# Side-chain swaps in a minibinder against a PemK/MazF family toxin

The target is a type II toxin-antitoxin system PemK/MazF family toxin from a Patescibacteria bacterium.

Target sequence: MQNKNIHSSDIWLVSSDPSVGREYVGVRPAVVIQQEFLPEVGGLYTVMLMGSYKQKRWKHDVLVQTSEVNHLRKPTLVKVQHIQSYDVSRFIRKIGMLEDQWFLLIQEYLRSHFGL

Starting binder, the first reference: QEFTREERELLAFFTRLFLRLYERFGLERGAEIVVAIFKQHDEDGRHRRLFEYFVAYLRRLAQ

Folding the sequences together gives this model.
């Protein structure tokens, strides 16, 4: 029902599921990994969650430096294994876009993940 | 002489990534990007032989 212009490779601030007792910590950036041509499914969008560069970096996490394209405030990890489908109502604000070299890299990680 | 299963999977991964980068950025720039990504992935040099093989492959494509 909400009309938001959410596109592939966008970085949005999203409201993730809260942890117990600390609801404010559930807001974080996420990159939209869904392709534009796929049929709409009731306002659900598939994302990879992003986290602070200070978090534990898993082997395939992608460290993204700030840029004029992505508009991140600090270096940020794309958490390649943290894939979520979120209702459009969880999308708070568009931050920027992930640069093509990083988006292509995470797409290849996804391809490998599914054995394709 | 032969690559392990892990090495073959890594080679396939970086080859597919290169083809995507090549399509988007061209041969020279795409090769530069994929080499940088490989180096970051293999910081400990665990797959140095595979890296050298991959670089040689990219150089032949540039010829």
């Amino acid at each position: 029902m909400q009309n938001k212009n959410i596109h592939s490779s966008d970085i949005w601030l999203v409201s993730s599921d809260p942890s117990v007792g600390r609801e404010y910590v559930g807001v974080r950036p996420a990159v939209v990994i869904q392709q534009e041509f796929l049929p709409e499914v009731g306002g659900l969008y598939t994302v990879m969650l992003m986290g602070s560069y200070k978090q534990k970096r898993w082997k395939h996490d992608v460290l993204v430096q700030t840029s004029e394209v992505n508009h991140l405030r600090k270096p940020t990890l794309v958490k390649v294994q943290h894939i979520q489908s979120y209702d459009v109502s969880r999308f708070i604000r568009k931050i920027g876009m992930l640069e093509d070299q990083w988006f292509l890299l995470i797409q290849e990680y996804l391809r490998s993940h599914f054995g394709l | 002489q032969e690559f392990t299963r892990e090495e073959r999977e890594l080679l396939a991964f970086f080859t597919r990534l290169f083809l995507r980068l090549y399509e988007r950025f061209g041969l020279e720039r795409g090769a530069e990007i994929v080499v940088a990504i490989f180096k970051q992935h293999d910081e400990d040099g665990r797959h140095r032989r595979l890296f050298e093989y991959f670089v040689a492959y990219l150089r032949r494509l540039a010829q």

All structures and binding effects here are model predictions, not experimental findings.

1. The first mutant carries L19G, Q40T and E52D. Only Q40, in helix 2, reaches the target, grazing its R57. The swaps likely make a tighter binder, which becomes the reference. T40 still only grazes that arginine, so the contacts leave the gain unexplained.

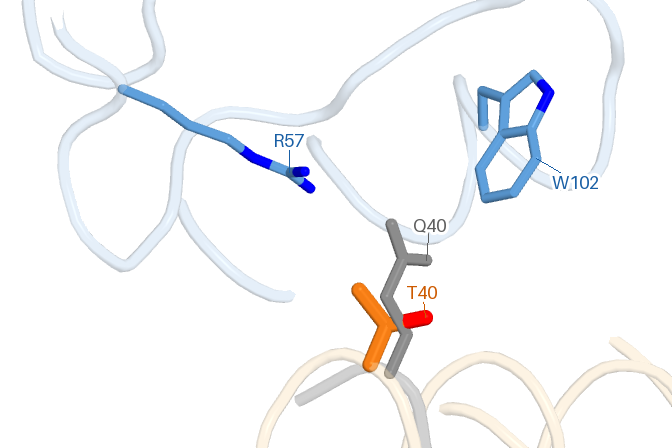
Q40T near target R57 and W102, with the old side chain gray, the new one orange and target residues blue. Only one of the repeated predictions is pictured each time, with dashes for its possible hydrogen bonds; the text follows the consensus of the predictions, so the two can differ.

2. L21F, H41Q and H47F follow. L21, in helix 1, rests on target Q101; H41, in helix 2, brushes target K59, H60 and Y109; loop residue H47 makes no lasting contact. Should these swaps be adopted, the target is predicted to be held far more weakly. No reliable pose emerges to suggest why.

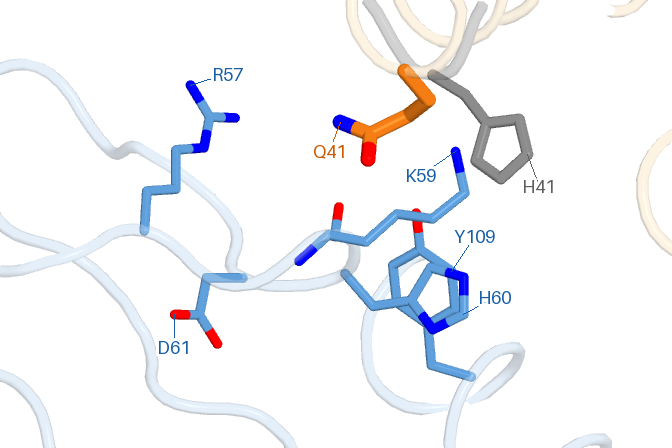
H41Q, overlaid on the reference pose, with target R57, K59, H60, D61 and Y109.

3. H41Q returns with F14Y and V34A, both at noncontacting positions. This combination improves predicted binding and becomes the reference. The pose shifts, and Q41 hydrogen-bonds to target R57 and the L63 backbone while lying against L63 and L105. Its amide, able to donate and accept hydrogen bonds, plausibly anchors helix 2, although its effect is not isolated.

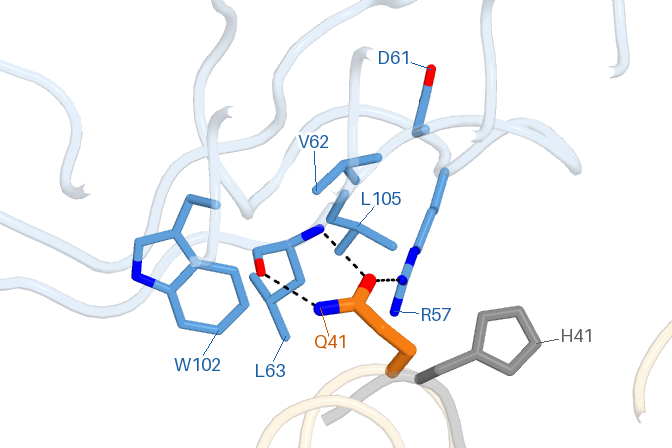
H41Q in the new pose, with target R57, D61, V62, L63, W102 and L105.

4. E2N and L11G alter noncontacting residues, while E43P replaces a loop glutamate that hydrogen-bonds to target Y53 and forms a salt bridge with target R57. One would expect this mutant to bind much more weakly than the reference. P43 merely brushes the arginine. Lost polar contacts, a constrained loop or glycine destabilizing helix 1 could each contribute.

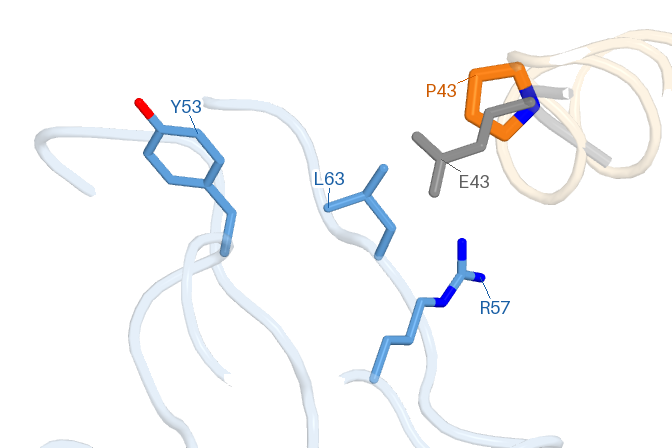
E43P with target Y53, R57 and L63.

5. L17K, F25L and I33K replace residues touching target L104 and L105, D100, and Q101, respectively. They likely make a far looser binder. No dependable pose is found, but a lysine charge against two leucines is a plausible liability.

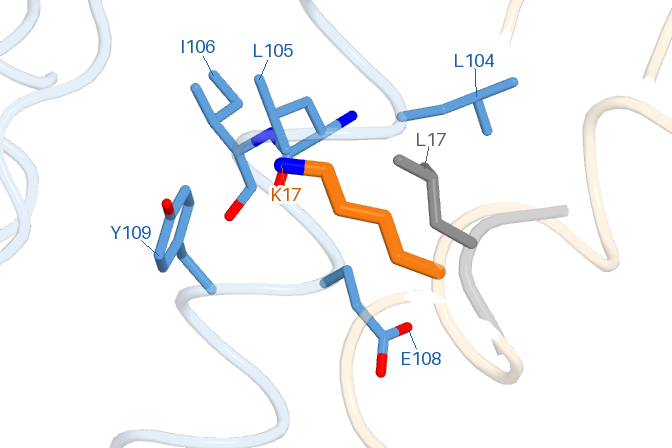
L17K, overlaid on the reference pose, with target L104, L105, E108 and Y109.

6. L21F and T40I accompany R48A, a noncontacting site in helix 3. L21 touches target Q101, and T40 sits against target L63, Q65 and W102. With these swaps, the target is expected to be held more tightly, and all three are carried forward. F21 extends to target L104, while I40 keeps the same neighbors. Both probably bury more nonpolar surface.

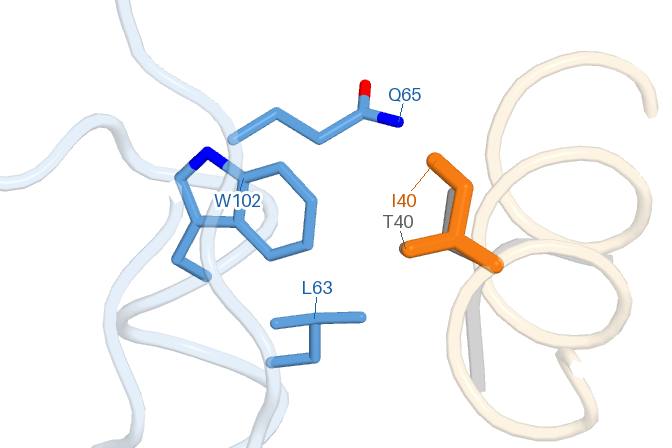
T40I with target L63, Q65 and W102.

7. F21L and I40V shrink those two side chains, and R24E replaces a helix 1 arginine that pairs with target D100 and leans on L104. The set severely impairs predicted binding. L21 only skims target L104, V40 loses target L63, and E24 has no stable partner. Thinner packing and repulsion from the aspartate may outweigh new salt bridges elsewhere.

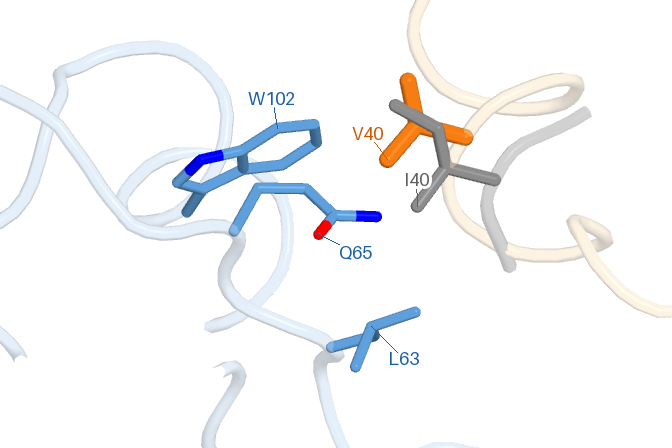
I40V with target L63, Q65 and W102.

8. E6R changes a helix 1 residue grazing target K59, while F21M and R24K change the pair covering target D100, Q101 and L104. One would expect weaker binding than the reference. M21 and K24 retain their partners, including the salt bridge, but R6 puts a positive charge near the target lysine. That repulsion or a less snug methionine could be responsible.

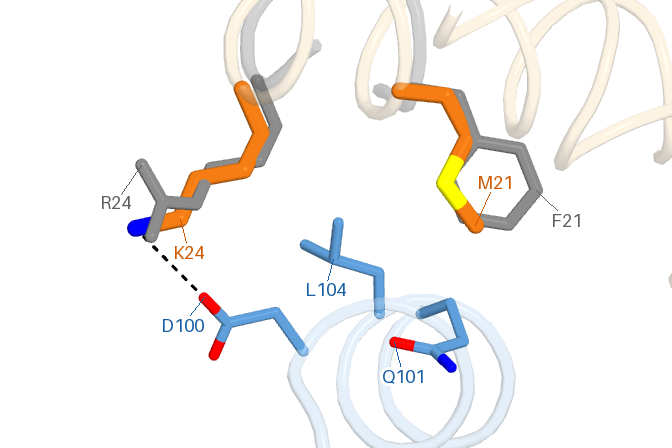
R24K and F21M with target D100, Q101 and L104.

9. E6P, L17N and R20A all fall in helix 1. E6 skims target K59, L17 lies against target L104, L105 and E108, and R20 sits near the like-charged target R111. The swaps likely loosen binding greatly, and no credible pose results. Asparagine is a poor match for the leucines, and proline may disturb the helix.

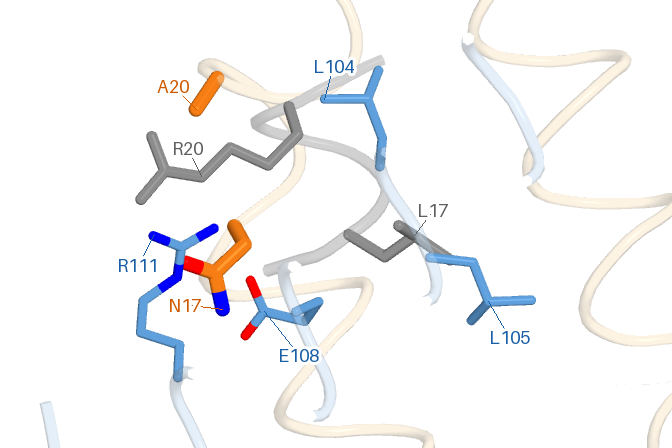
L17N and R20A, overlaid on the reference pose, with target L104, L105, E108 and R111.

10. R16K, R20Y and F21D come next. R16 forms a salt bridge with target E108 and a hydrogen bond to S112; R20 neighbors target R111, and F21 covers target Q101 and L104. Should they be adopted, the predicted hold is far weaker. The pose is uncertain, but aspartate would trade aromatic packing for a charge that is costly to bury.

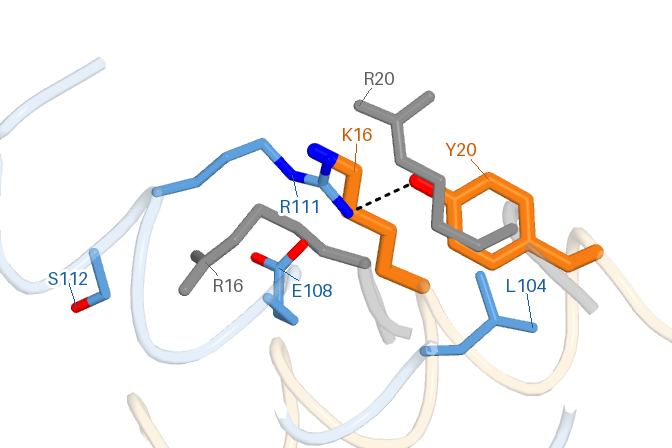
R20Y and R16K with target L104, E108, R111 and S112.

11. R20K and F21S revisit two of those sites, alongside E43S, which replaces a glutamate paired with target R57. The combination sharply reduces predicted binding and gives no trustworthy pose. Serine at 21 is probably too small and polar to cover target L104, and the lost salt bridge may add to the cost.

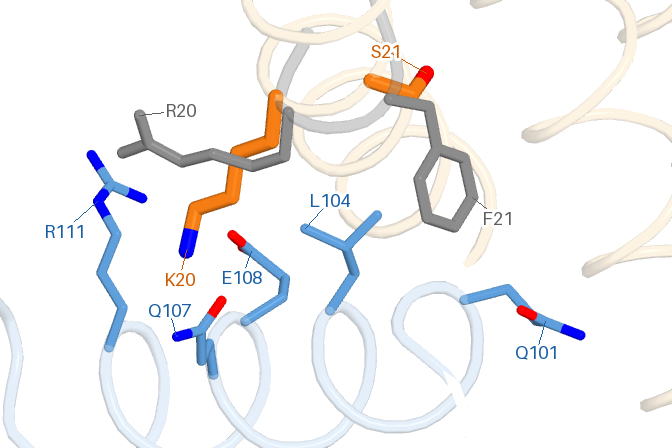
R20K and F21S with target Q101, L104, Q107, E108 and R111.

12. R24F, I33F and Q41L replace the partner of target D100, a helix 2 contact with target Q101, and the amide bonded to target R57 and L63. One would expect this mutant to bind far more weakly. It cannot be placed reliably, but nonpolar side chains at 24 and 41 cannot reproduce the salt bridge or the amide's hydrogen bonds.

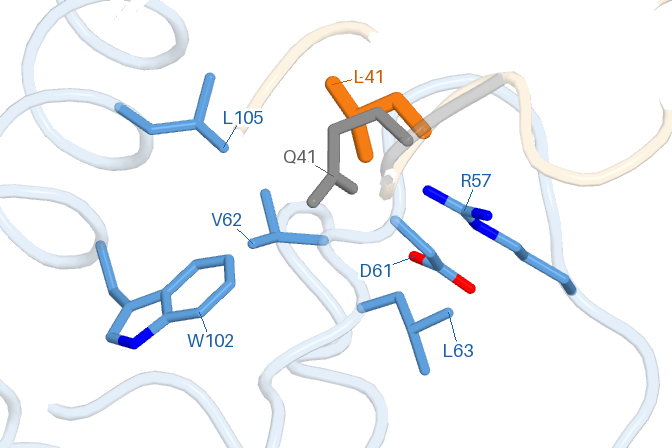
Q41L, overlaid on the reference pose, with target R57, D61, V62, L63, W102 and L105.

13. L17M, I40V and E43V alter the contacts centered on target L104 and L105, on W102, and on R57, respectively. They likely make a much looser binder, again without a settled pose. The first two preserve nonpolar character, so exact shape may matter, although the glutamate's charge is also lost.

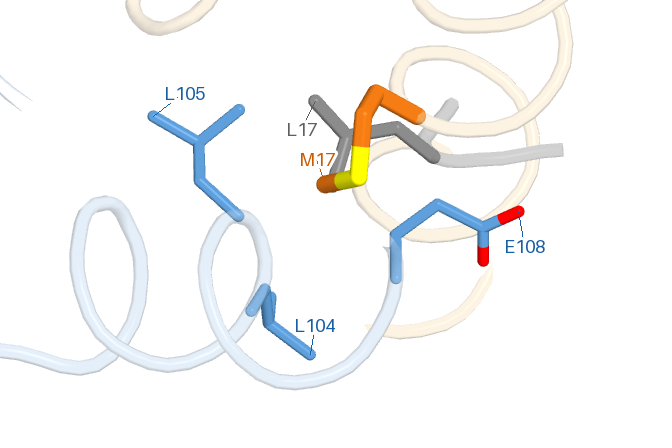
L17M with target L104, L105 and E108.

14. I37V trims a helix 2 residue lying against target Q101 and W102, and A62V enlarges a noncontacting residue in helix 3. With both adopted, the target is predicted to be held more tightly, and this mutant becomes the reference. V37 keeps the same partners, so the contacts offer no explanation.

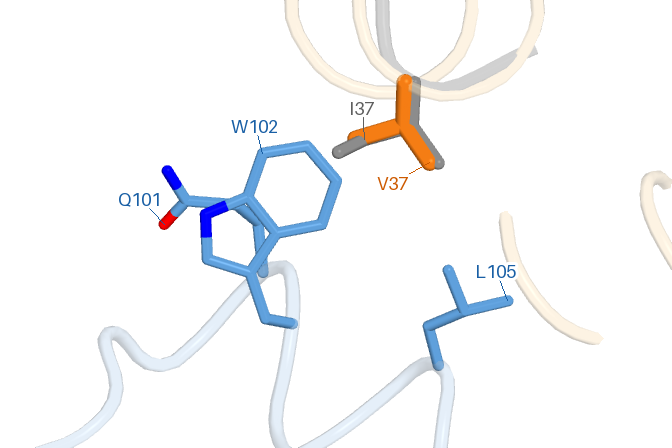
I37V with target Q101, W102 and L105.

15. L10E, in helix 1, joins L27P and E32A, in helix 2; none of the original residues consistently touches the target. The set impairs predicted binding. E10 makes only glancing contact with target K59, and the cost may lie within the binder, perhaps from proline in a helix.

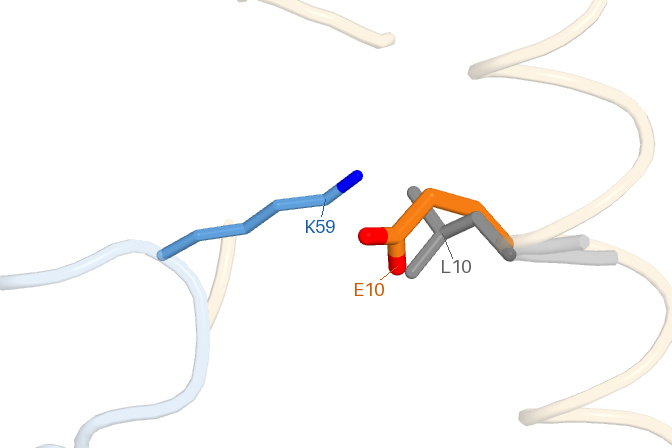
L10E with target K59.

16. R24K, I40L and Q41E change the partner of target D100 and the adjacent pair around target L63. One would expect far weaker binding than the reference. K24 keeps its salt bridge but loses target L104, and L40 retains only target W102. E41 hydrogen-bonds to target Y109 instead of R57 and L63. Carboxylate cannot donate hydrogen bonds as the amide does, which may help explain the loss.

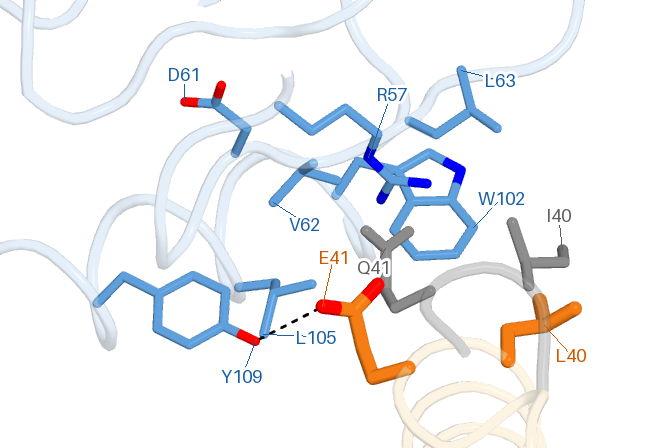
Q41E and I40L with target R57, D61, V62, L63, W102, L105 and Y109.

17. V35A and H47F alter noncontacting residues, and E43A replaces a glutamate that now only grazes target R57 and L63. The mutant is likely neither tighter nor looser, so the reference stands. A43 grazes the same residues and F47 brushes target K59, suggesting that these loop positions contribute little here. Every swap of mutant 2 has now been tolerated elsewhere, so its loss appears to depend on context.

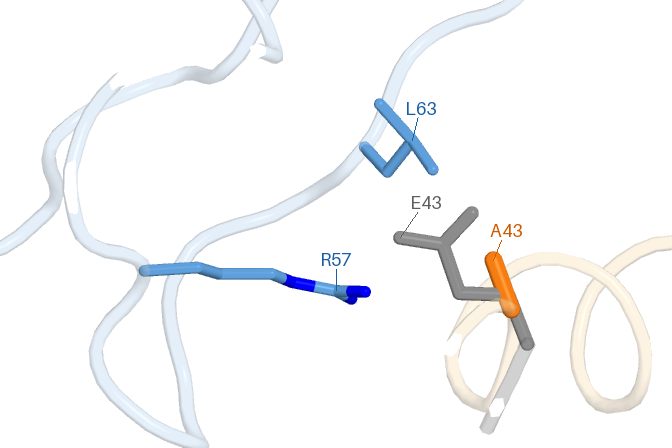
E43A with target R57 and L63.

18. F21L and I40V reduce the side chains against target Q101 and L104 and against target L63, Q65 and W102, while V62A restores the binder's noncontacting alanine. Should they be adopted, the target is expected to be held far more weakly. L21 and V40 keep their partners, though R24 slips off target L104. Together with mutant 7, this suggests that bulk at 21, 40 or both matters even when the neighbors are unchanged.

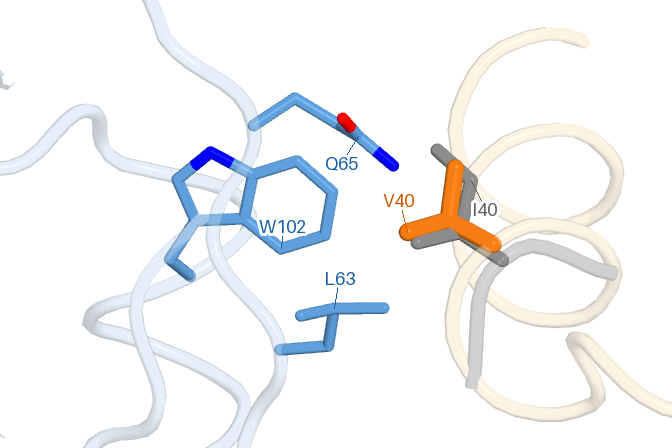
I40V with target L63, Q65 and W102.

The best design overall is mutant 14, which accumulates F14Y, L19G, L21F, V34A, I37V, Q40I, H41Q, R48A, E52D and A62V. It has a confidently modelled interface and is predicted to bind far more tightly than the starting binder.

Final sequence: QEFTREERELLAFYTRLFGRFYERFGLERGAEIAVAVFKIQDEDGRHARLFDYFVAYLRRLVQ

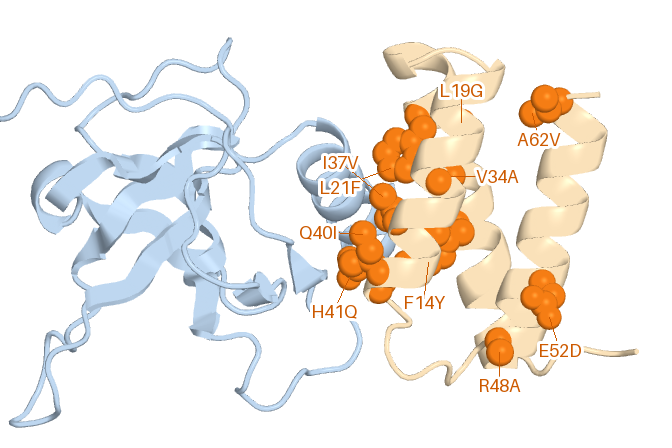
The final complex, with the target pale blue, the binder pale orange and side chains that differ from the start as orange spheres.

The predictions favor a nonpolar center with polar contacts at its edges, although grouped swaps leave individual contributions uncertain. On binder helix 1, F13, L17 and F21 cover the target helix from Q101 to Y109, including L104 and L105, while R16 and R24 pair with target E108 and D100. On helix 2, I33 and V37 meet target Q101, with V37 also touching W102. I40 fits against target L63, Q65 and W102, and the Q41 amide hydrogen-bonds to target R57 and the L63 backbone.

The favored side chains are leucine at 17, an aromatic ring at 21, arginine at 24, isoleucine at 40 and glutamine at 41. The predictions argue against polar residues at 17 or 21, removing the positive charge at 24, shrinking or reshaping 40, replacing the amide at 41, and putting proline in the helices.